# Minibinder edits against a TusA family sulfurtransferase

A tryptophan, flanked on its helix by alanine, methionine and arginines, marked the binding site on a sulfurtransferase TusA family protein from an Actinomycetota bacterium. A second helix and a cysteine-proline loop completed the site. The binder was a helical miniprotein of 89 residues. All structures and binding outcomes were computed, not measured.

Target sequence: MSQSSEAEEVVIDARGLVCPHPVIALAQAANRAEPGSRLVLLADDPVATTDVPAWCRMREAQLLEVDRRPDHWRFVVSTTRPEGR

Starting binder sequence: MRAGRRGGRRLFRRVFRDSRPLVRRVLRILRELNLDNEEVVQDLAKIVYFRLLIEEAGLDREEALEIAQEDAGSPEFLEEFEEVWEEEQ

Predicted starting complex, target first:
């Protein structure tokens, strides 16, 4: 299965930041990223578990993973529409 | 339940005024980041309004999301947001 050469993975480390900073950082990264990019947001403010899904719904981005780690949350988001572009 | 222009300016103003510390933080972020990207500004406005609707007006997440997405993207909302901004200067 071929991968698009436009895909990339961008890590946004927002640990230590309080809401709404993690979502702002996510939104800025999404605007700069190539279509099909994976955005990995790291946040330790628990409000991010509310804000990140809401942002994904508003932008029609795909929330692929939500991982609880010992001292933070890890969100994996895709900015690309599902297959068939 | 399609309410047209419901979700109102009056609710927006009350919620914004009652949540001045959050509004002040958001305004500071906008100044510090020098955001000139309309999409990011709209995202921020929508997320802030979404949070305020839950925390101050007591709406559930689905109601708040629908209202914030519909209202925060309109020109009327941006005018209200700017007005609060000017009052905070």
């Amino acid at each position: 299965m071929s991968q698009s050469s436009e895909a990339e993975e961008v890590v946004i480390d927002a640990r230590g930041l309080v809401c709404p900073h993690p979502v702002i950082a996510l939104a800025q990264a999404a605007n700069r990223a190539e279509p099909g990019s994976r955005l990995v947001l790291l946040a330790d403010d628990p409000v991010a578990t509310t804000d990140v899904p809401a942002w994904c719904r508003m932008r029609e981005a795909q929330l692929l993973e939500v991982d609880r780690r010992p001292d933070h949350w890890r969100f994996v988001v895709s900015t690309t529409r599902p297959e068939g572009r | 339940m399609r309410a047209g222009r419901r979700g109102g300016r009056r609710l927006f103003r009350r919620v914004f005024r009652d949540s001045r510390p959050l509004v002040r933080r958001v305004l500071r972020i906008l100044r510090e980041l020098n955001l000139d990207n309309e999409e990011v500004v709209q995202d921020l406005a929508k997320i802030v309004y979404f949070r305020l609707l839950i925390e101050e007006a007591g709406l559930d997440r689905e109601e708040a999301l629908e209202i914030a997405q519909e209202d925060a993207g309109s020109p009327e909302f941006l005018e209200e947001f700017e007005e609060v901004w000017e009052e905070e200067q």

Each candidate was built from, and compared with, the current lead, initially the starting binder. Edits always refer to the binder.

## L35I/D43E/L65A/Q69R

Binder Asp43 hydrogen-bonded to target Trp55 and formed a salt bridge with Arg59. Leu65 lay against target Ala54, Arg57 and Met58, Gln69 touched Met58, and Leu35 grazed Gln28. Introducing these edits was predicted to lower binding. No reliable pose emerged. Lengthening the acid or shrinking the leucine may have spoiled the fit, and the lead stood.

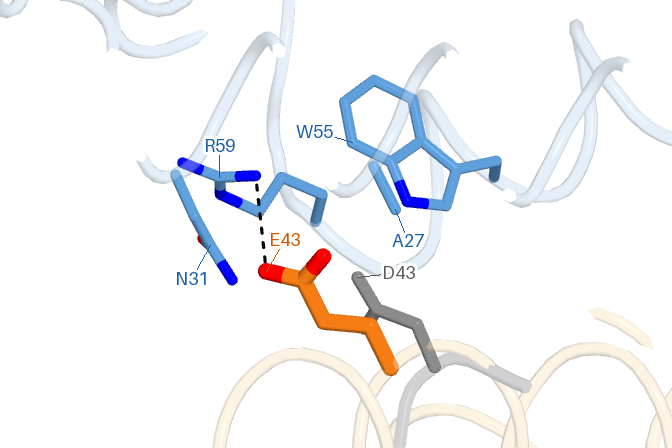
D43E near target Ala27, Asn31, Trp55 and Arg59, with the old side chain gray, the new one orange and target residues blue. Dashes in these pictures mark polar contacts in a single prediction; the discussion ignores those that don't recur across predictions.

## L33I/I47M/F50W

Binder Ile47 sat among target Asp51, Ala54, Trp55 and Met58, while Phe50 covered Thr50, Ala54 and Met58. Leu33 brushed target Ile24 and Gln28. This candidate was expected to weaken the complex and was dropped. Its placement was uncertain, but since every edit stayed hydrophobic, shape was a plausible cause.

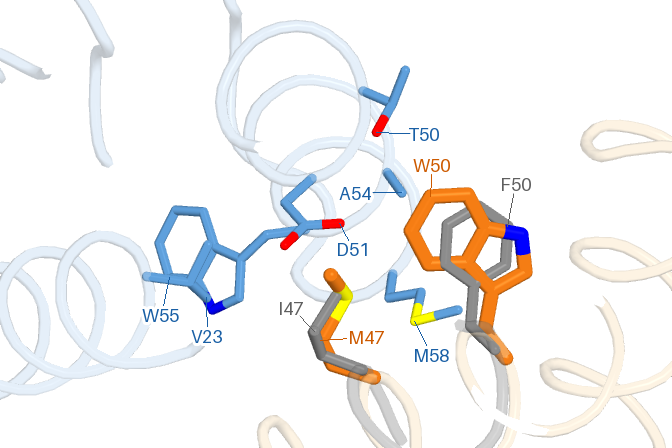
I47M/F50W beside target Val23, Thr50, Asp51, Ala54, Trp55 and Met58.

## R25H/I29V/L65F

Binder Arg25 had no steady partner, Ile29 rested on target Pro20 and His21, and Leu65 on Ala54, Arg57 and Met58. The predicted binding verdict was about neutral, leaving the lead unchanged. His25 hydrogen-bonded to the backbone of target Cys19, Val29 retained its partners, and Phe65 kept Arg57 and Met58 but lost Ala54. Small gains and losses may have cancelled.

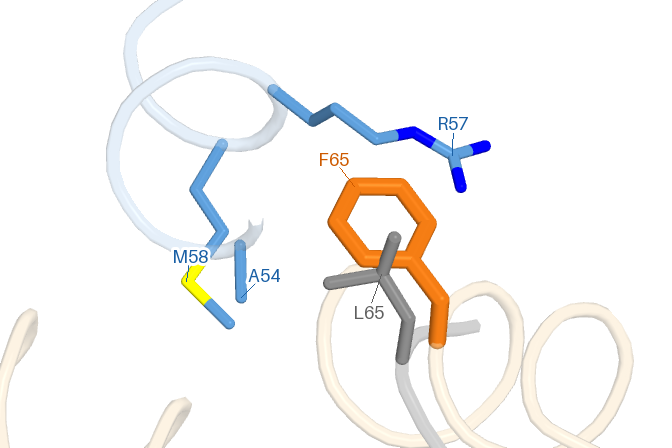
L65F beside target Ala54, Arg57 and Met58.

## R6A/L44V/R51Q/F81W

Binder Leu44 contacted target Pro20 and Ile24, and Arg51 lay against Val47 while forming a salt bridge with Asp51. Arg6 and Phe81 had no steady target contacts. Bearing these substitutions, the binder was predicted to bind more strongly and became the current lead.

Val44 kept the same partners, Gln51 replaced the salt bridge with a hydrogen bond to target Asp51, and binder Leu30 reached target Ile24. Shorter side chains may have let the helices settle better, although no edit could be credited alone.

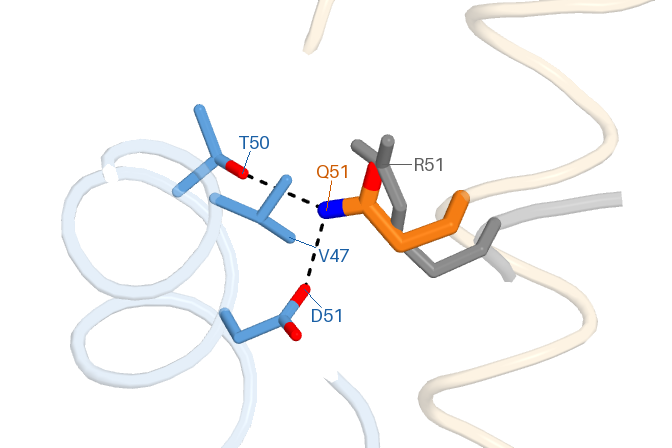
R51Q beside target Val47, Thr50 and Asp51.

## G73K/E83R

Neither binder Gly73, in the third helix, nor Glu83, in the fourth, steadily touched the target. The pair was a predicted gain for binding and was carried forward. The new residues also stayed off the interface, while binder Arg61 regained its hydrogen bond to target Thr50. Replacing glycine may have steadied the helix, but direct contacts did not explain the gain.

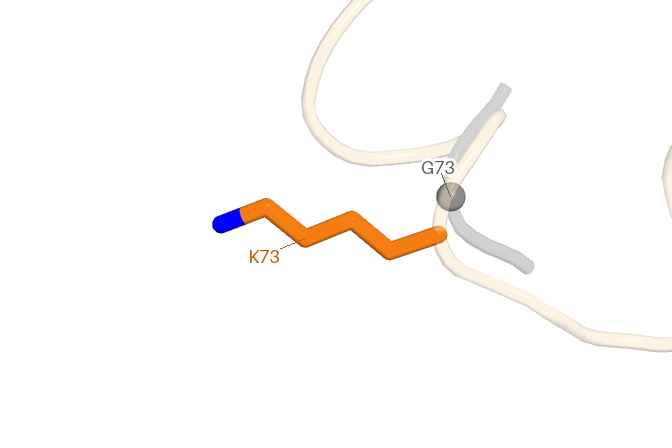
G73K, with no target residue close enough to be drawn.

## P21G/F50H/L65A

Binder Phe50 and Leu65 together covered target Ala54 and Met58, whereas Pro21 had no steady contact. Introducing these edits was predicted to lower binding sharply, and they were discarded. No dependable pose was found. A polar histidine and a small alanine probably covered this nonpolar patch poorly.

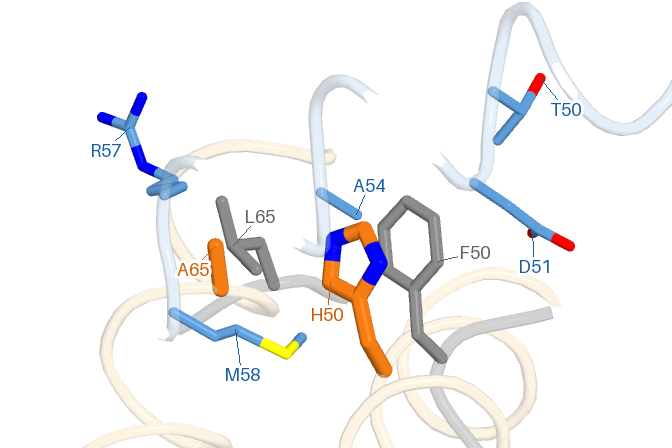
F50H/L65A near target Thr50, Asp51, Ala54, Arg57 and Met58.

## L33R/I47F

Binder Leu33 contacted target Ile24, and Ile47 nestled among Val23, Asp51, Ala54, Trp55 and Met58. These edits were expected to weaken the complex greatly and were not kept. Arg33 only skimmed the target, Phe47 lost Met58, and binder Asp43 lost its hold on target Trp55. The ring may have displaced its neighbor, while arginine was probably a poor match for isoleucine.

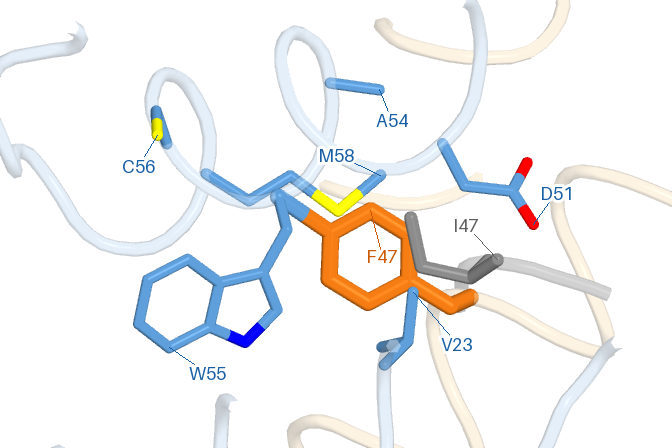
I47F among target Val23, Asp51, Ala54, Trp55 and Met58.

## F50H/R61A/L65A

Binder Arg61 hydrogen-bonded to target Thr50, beside the patch covered by Phe50 and Leu65. The predicted binding verdict was strongly unfavorable, and the lead stood. The binder could not be placed reliably. Both candidates containing F50H/L65A had fared this way, implicating that pair without separating its members.

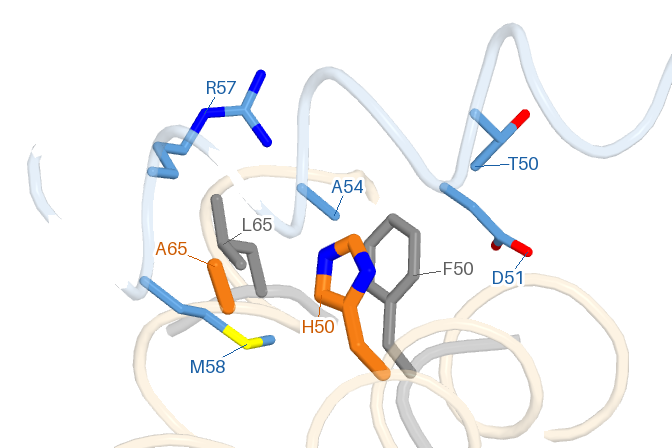
F50H/L65A near target Thr50, Asp51, Ala54, Arg57 and Met58.

## I29V/F50W

Binder Ile29 touched target His21, and Phe50 lay over Thr50, Ala54 and Met58. With these substitutions, the binder was predicted to bind much less strongly and was set aside. Both positions kept their partners, but binder Arg61 lost its bond to target Thr50, and Val44 left Pro20. Since I29V had appeared in a neutral candidate, the bulkier tryptophan was the likelier cause.

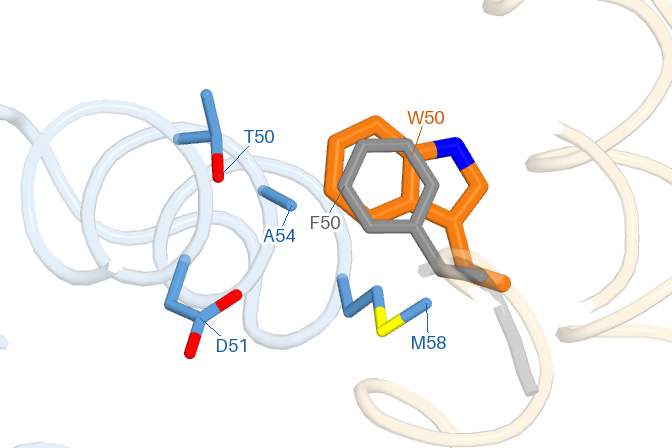
F50W beside target Thr50, Asp51, Ala54 and Met58.

## V26I/L33M/Q51L

Binder Val26 and Leu33 contacted target Pro20 and Ile24, respectively, and Gln51 hydrogen-bonded to target Asp51. This combination was a large predicted loss for binding and was dropped. No trustworthy pose resulted. Leucine cannot donate a side-chain hydrogen bond and may have left the target carboxylate unsatisfied.

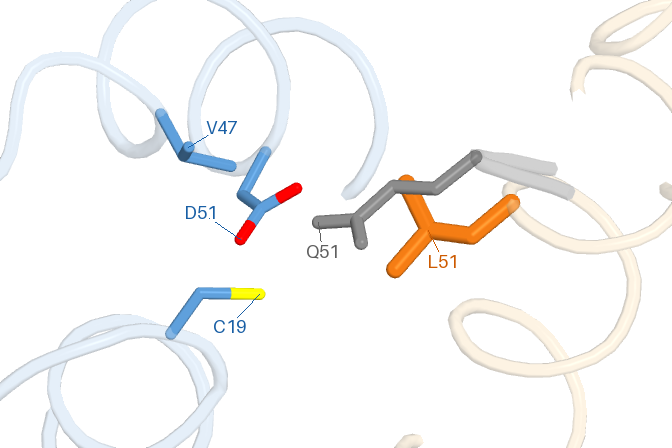
Q51L near target Cys19, Val47 and Asp51.

## V26L/Q51M

Binder Val26 rested on target Pro20, and Gln51 bonded to target Asp51. Introducing this pair was predicted to lower binding markedly, so the lead remained. Met51 touched the aspartate without a hydrogen bond. Leu26 kept target Pro20, but binder Val44 lost it. The missing bond and crowding near the proline could both have contributed.

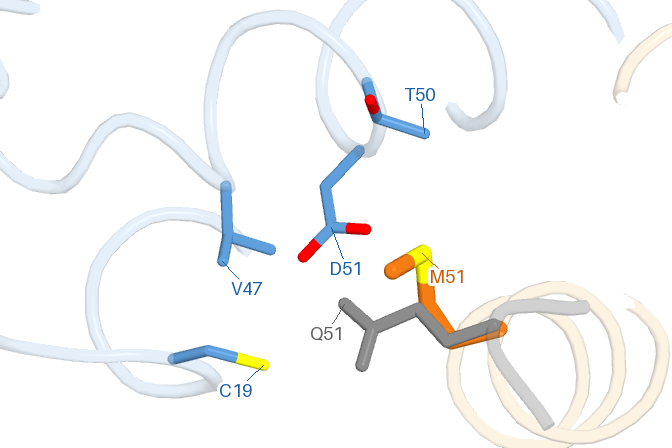
Q51M near target Cys19, Val47, Thr50 and Asp51.

## I47Y/F50M/Q51R/R61A

Binder Ile47 and Phe50 covered the target surface around Ala54, while Gln51 and Arg61 bonded to target Asp51 and Thr50, respectively. These edits were expected to weaken the complex substantially and were discarded.

Tyr47 gained a hydrogen bond to target Asp51 but left Ala54 and Trp55. Met50 retained only Ala54, Ala61 lost contact, and Arg51 restored the original salt bridge. The new polar interactions apparently could not offset the lost packing.

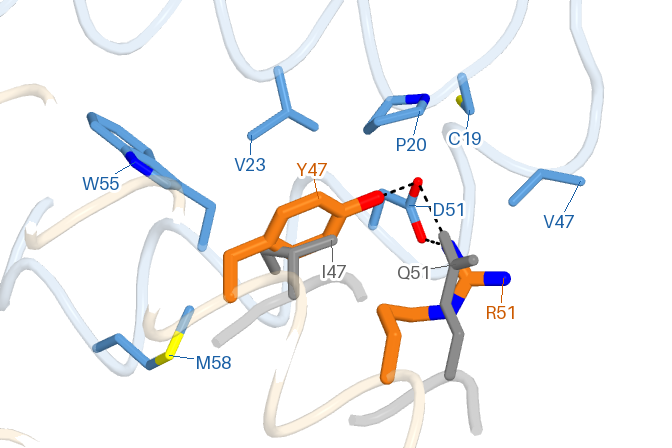
I47Y/Q51R among target Pro20, Val23, Val47, Asp51, Trp55 and Met58.

## L35W/D43M/Q51Y/A68E

Binder Asp43 bonded to target Trp55 and Arg59, and Gln51 to Asp51. Leu35 contacted target Gln28, and Ala68 grazed Met58. The predicted verdict on binding was strongly unfavorable, and nothing was carried forward. The pose was unresolved. Methionine could not replace the aspartate's charge, and the added rings may have crowded the interface.

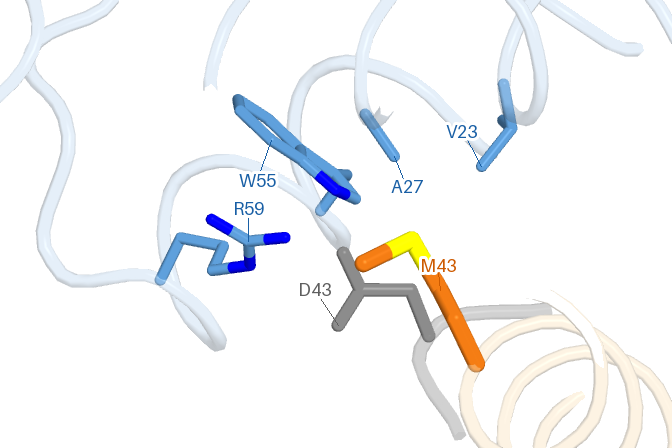
D43M, laid onto the earlier design's pose, near target Val23, Ala27, Trp55 and Arg59.

## D43V/L65H

Binder Asp43 linked target Trp55 and Arg59, while Leu65 lay on Ala54, Arg57 and Met58. Bearing these substitutions, the binder was predicted to bind far less strongly, and the lead stood. No convincing pose emerged. The chemistry seemed mismatched at both sites, with valine facing polar groups and histidine facing a largely nonpolar surface.

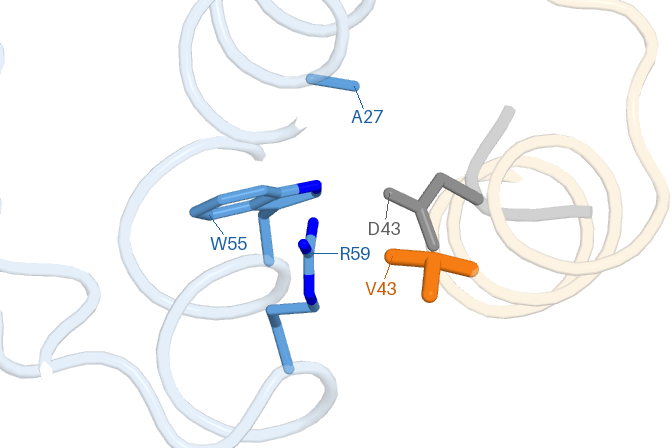
D43V near target Ala27, Trp55 and Arg59.

## V40A/R61W

Binder Val40 contacted target Ala27 and Gln28, and Arg61 bonded to Thr50. The pair was a large predicted loss for binding and was not retained. Trp61 bonded to the backbone of target Thr50 and spread over Pro53, Ala54 and Arg57. However, Ala40 lost contact, and binder Asn37 released target Asn31. Gains at one edge may have come with loosening at the other.

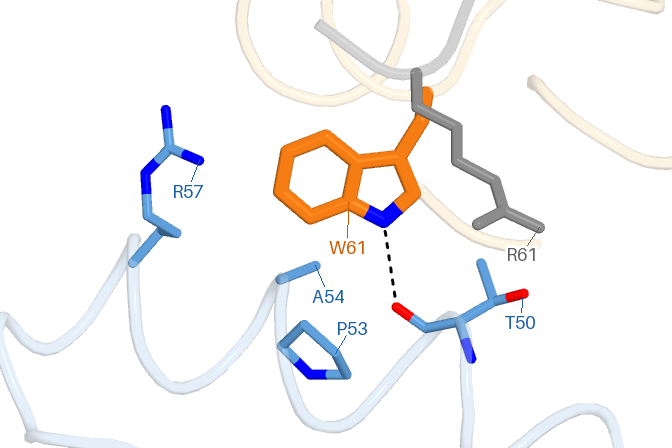
R61W beside target Thr50, Pro53, Ala54 and Arg57.

## L33M/D43L/K46M/Q69A

Binder Lys46 and Gln69 both touched target Met58, Leu33 contacted Ile24, and Asp43 bonded to Trp55 and Arg59. Introducing these edits was predicted to lower binding severely, and they were dropped. The binder had no reliable placement. Losing the aspartate's polar bonds was again a plausible, though not isolated, cause.

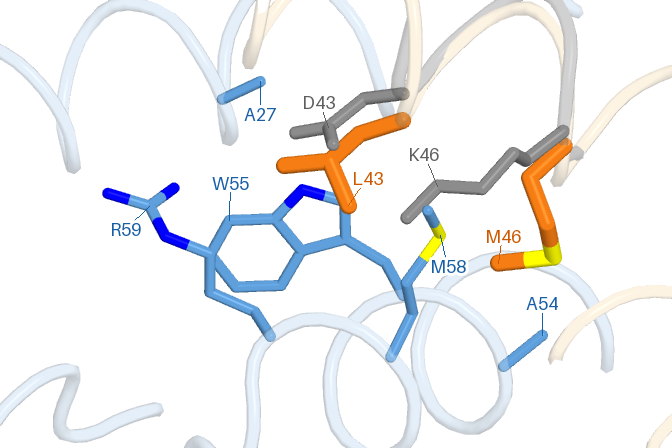
D43L/K46M near target Ala27, Ala54, Trp55, Met58 and Arg59.

## K46V/Q51F/E62Q/L65Y

Binder Glu62 formed a salt bridge with target Arg57, Gln51 bonded to Asp51, and Lys46 and Leu65 flanked Met58. This candidate was expected to weaken the complex greatly, leaving the lead in place. No dependable pose was obtained. Because a ring at position 65 had been tolerated before, removing the polar partners of the target's charges seemed the likelier cause.

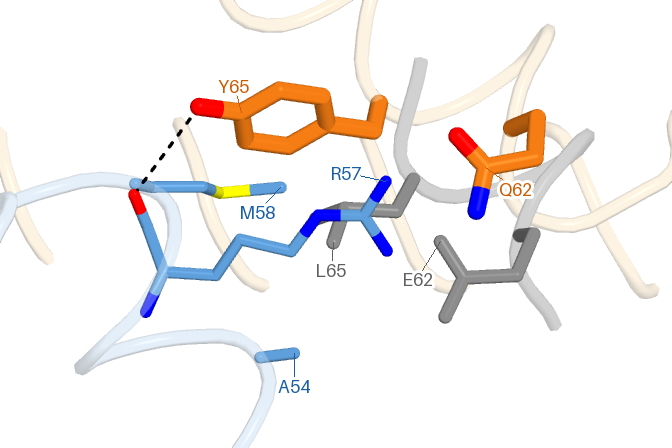
L65Y/E62Q near target Ala54, Arg57 and Met58.

## S19N/L22E/N37D

Binder Asn37, in a loop, hydrogen-bonded to target Asn31. Ser19 and Leu22, in the first helix, had no steady target contacts. The predicted binding verdict was favorable, and this candidate became the lead. Asp37 kept the bond, positions 19 and 22 stayed off the interface, and binder Glu39 recovered its salt bridge with target Arg59. A carboxylate may have accepted the hydrogen bond better, but its contribution was not isolated.

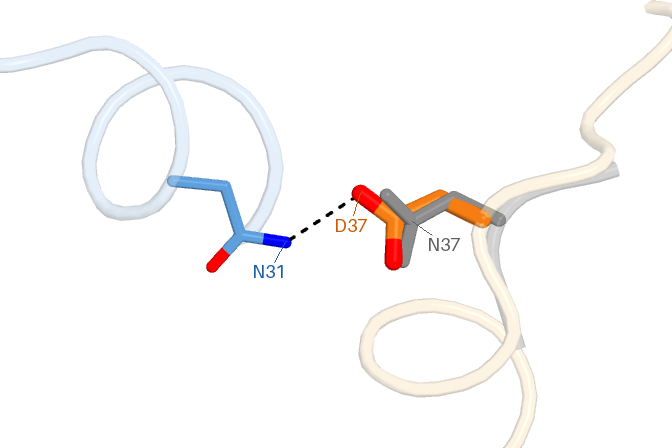
N37D beside target Asn31.

## Final design and preferences of the site

The best design combined R6A/L44V/R51Q/F81W, G73K/E83R and S19N/L22E/N37D. It was predicted to bind far better than the starting binder, with a confidently modelled interface.

Final binder sequence: MRAGRAGGRRLFRRVFRDNRPEVRRVLRILRELNLDDEEVVQDVAKIVYFQLLIEEAGLDREEALEIAQEDAKSPEFLEEWERVWEEEQ

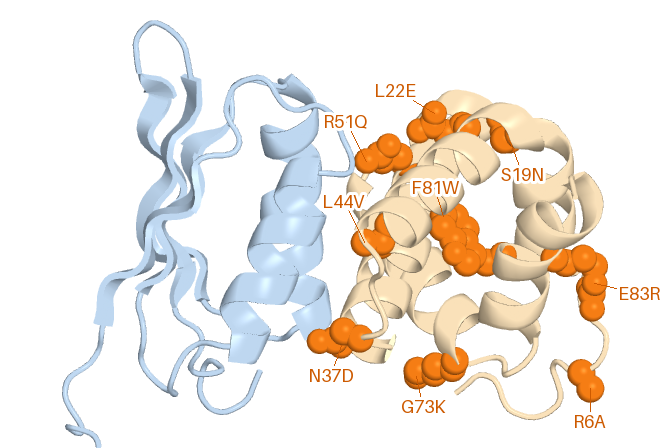
The final complex, with the target pale blue, the binder pale orange and side chains differing from the start as orange spheres.

The predictions favored closely fitted hydrophobic side chains. Binder Ile47 sat against target Val23, Ala54, Trp55 and Met58, with Phe50 and Leu65 covering the adjoining surface. Phenylalanine also appeared tolerable at position 65. Binder Val26, Leu30, Leu33, Val40 and Val44 supplied aliphatic packing from target Pro20 to Gln28.

Around this packing, the predictions favored matched polar partners. These were binder Asp43 for target Trp55 and Arg59, Glu39 for Arg59, Glu62 for Arg57, Gln51 for Asp51, Arg61 for Thr50 and Asp37 for Asn31. Every candidate replacing Asp43 had poorer predicted binding, even with glutamate.

The predictions argued against larger rings at binder positions 47 and 50, nonpolar residues at 43 and 51, and alanine or histidine at 65. Because edits always came in groups, these preferences remained inferences about individual positions.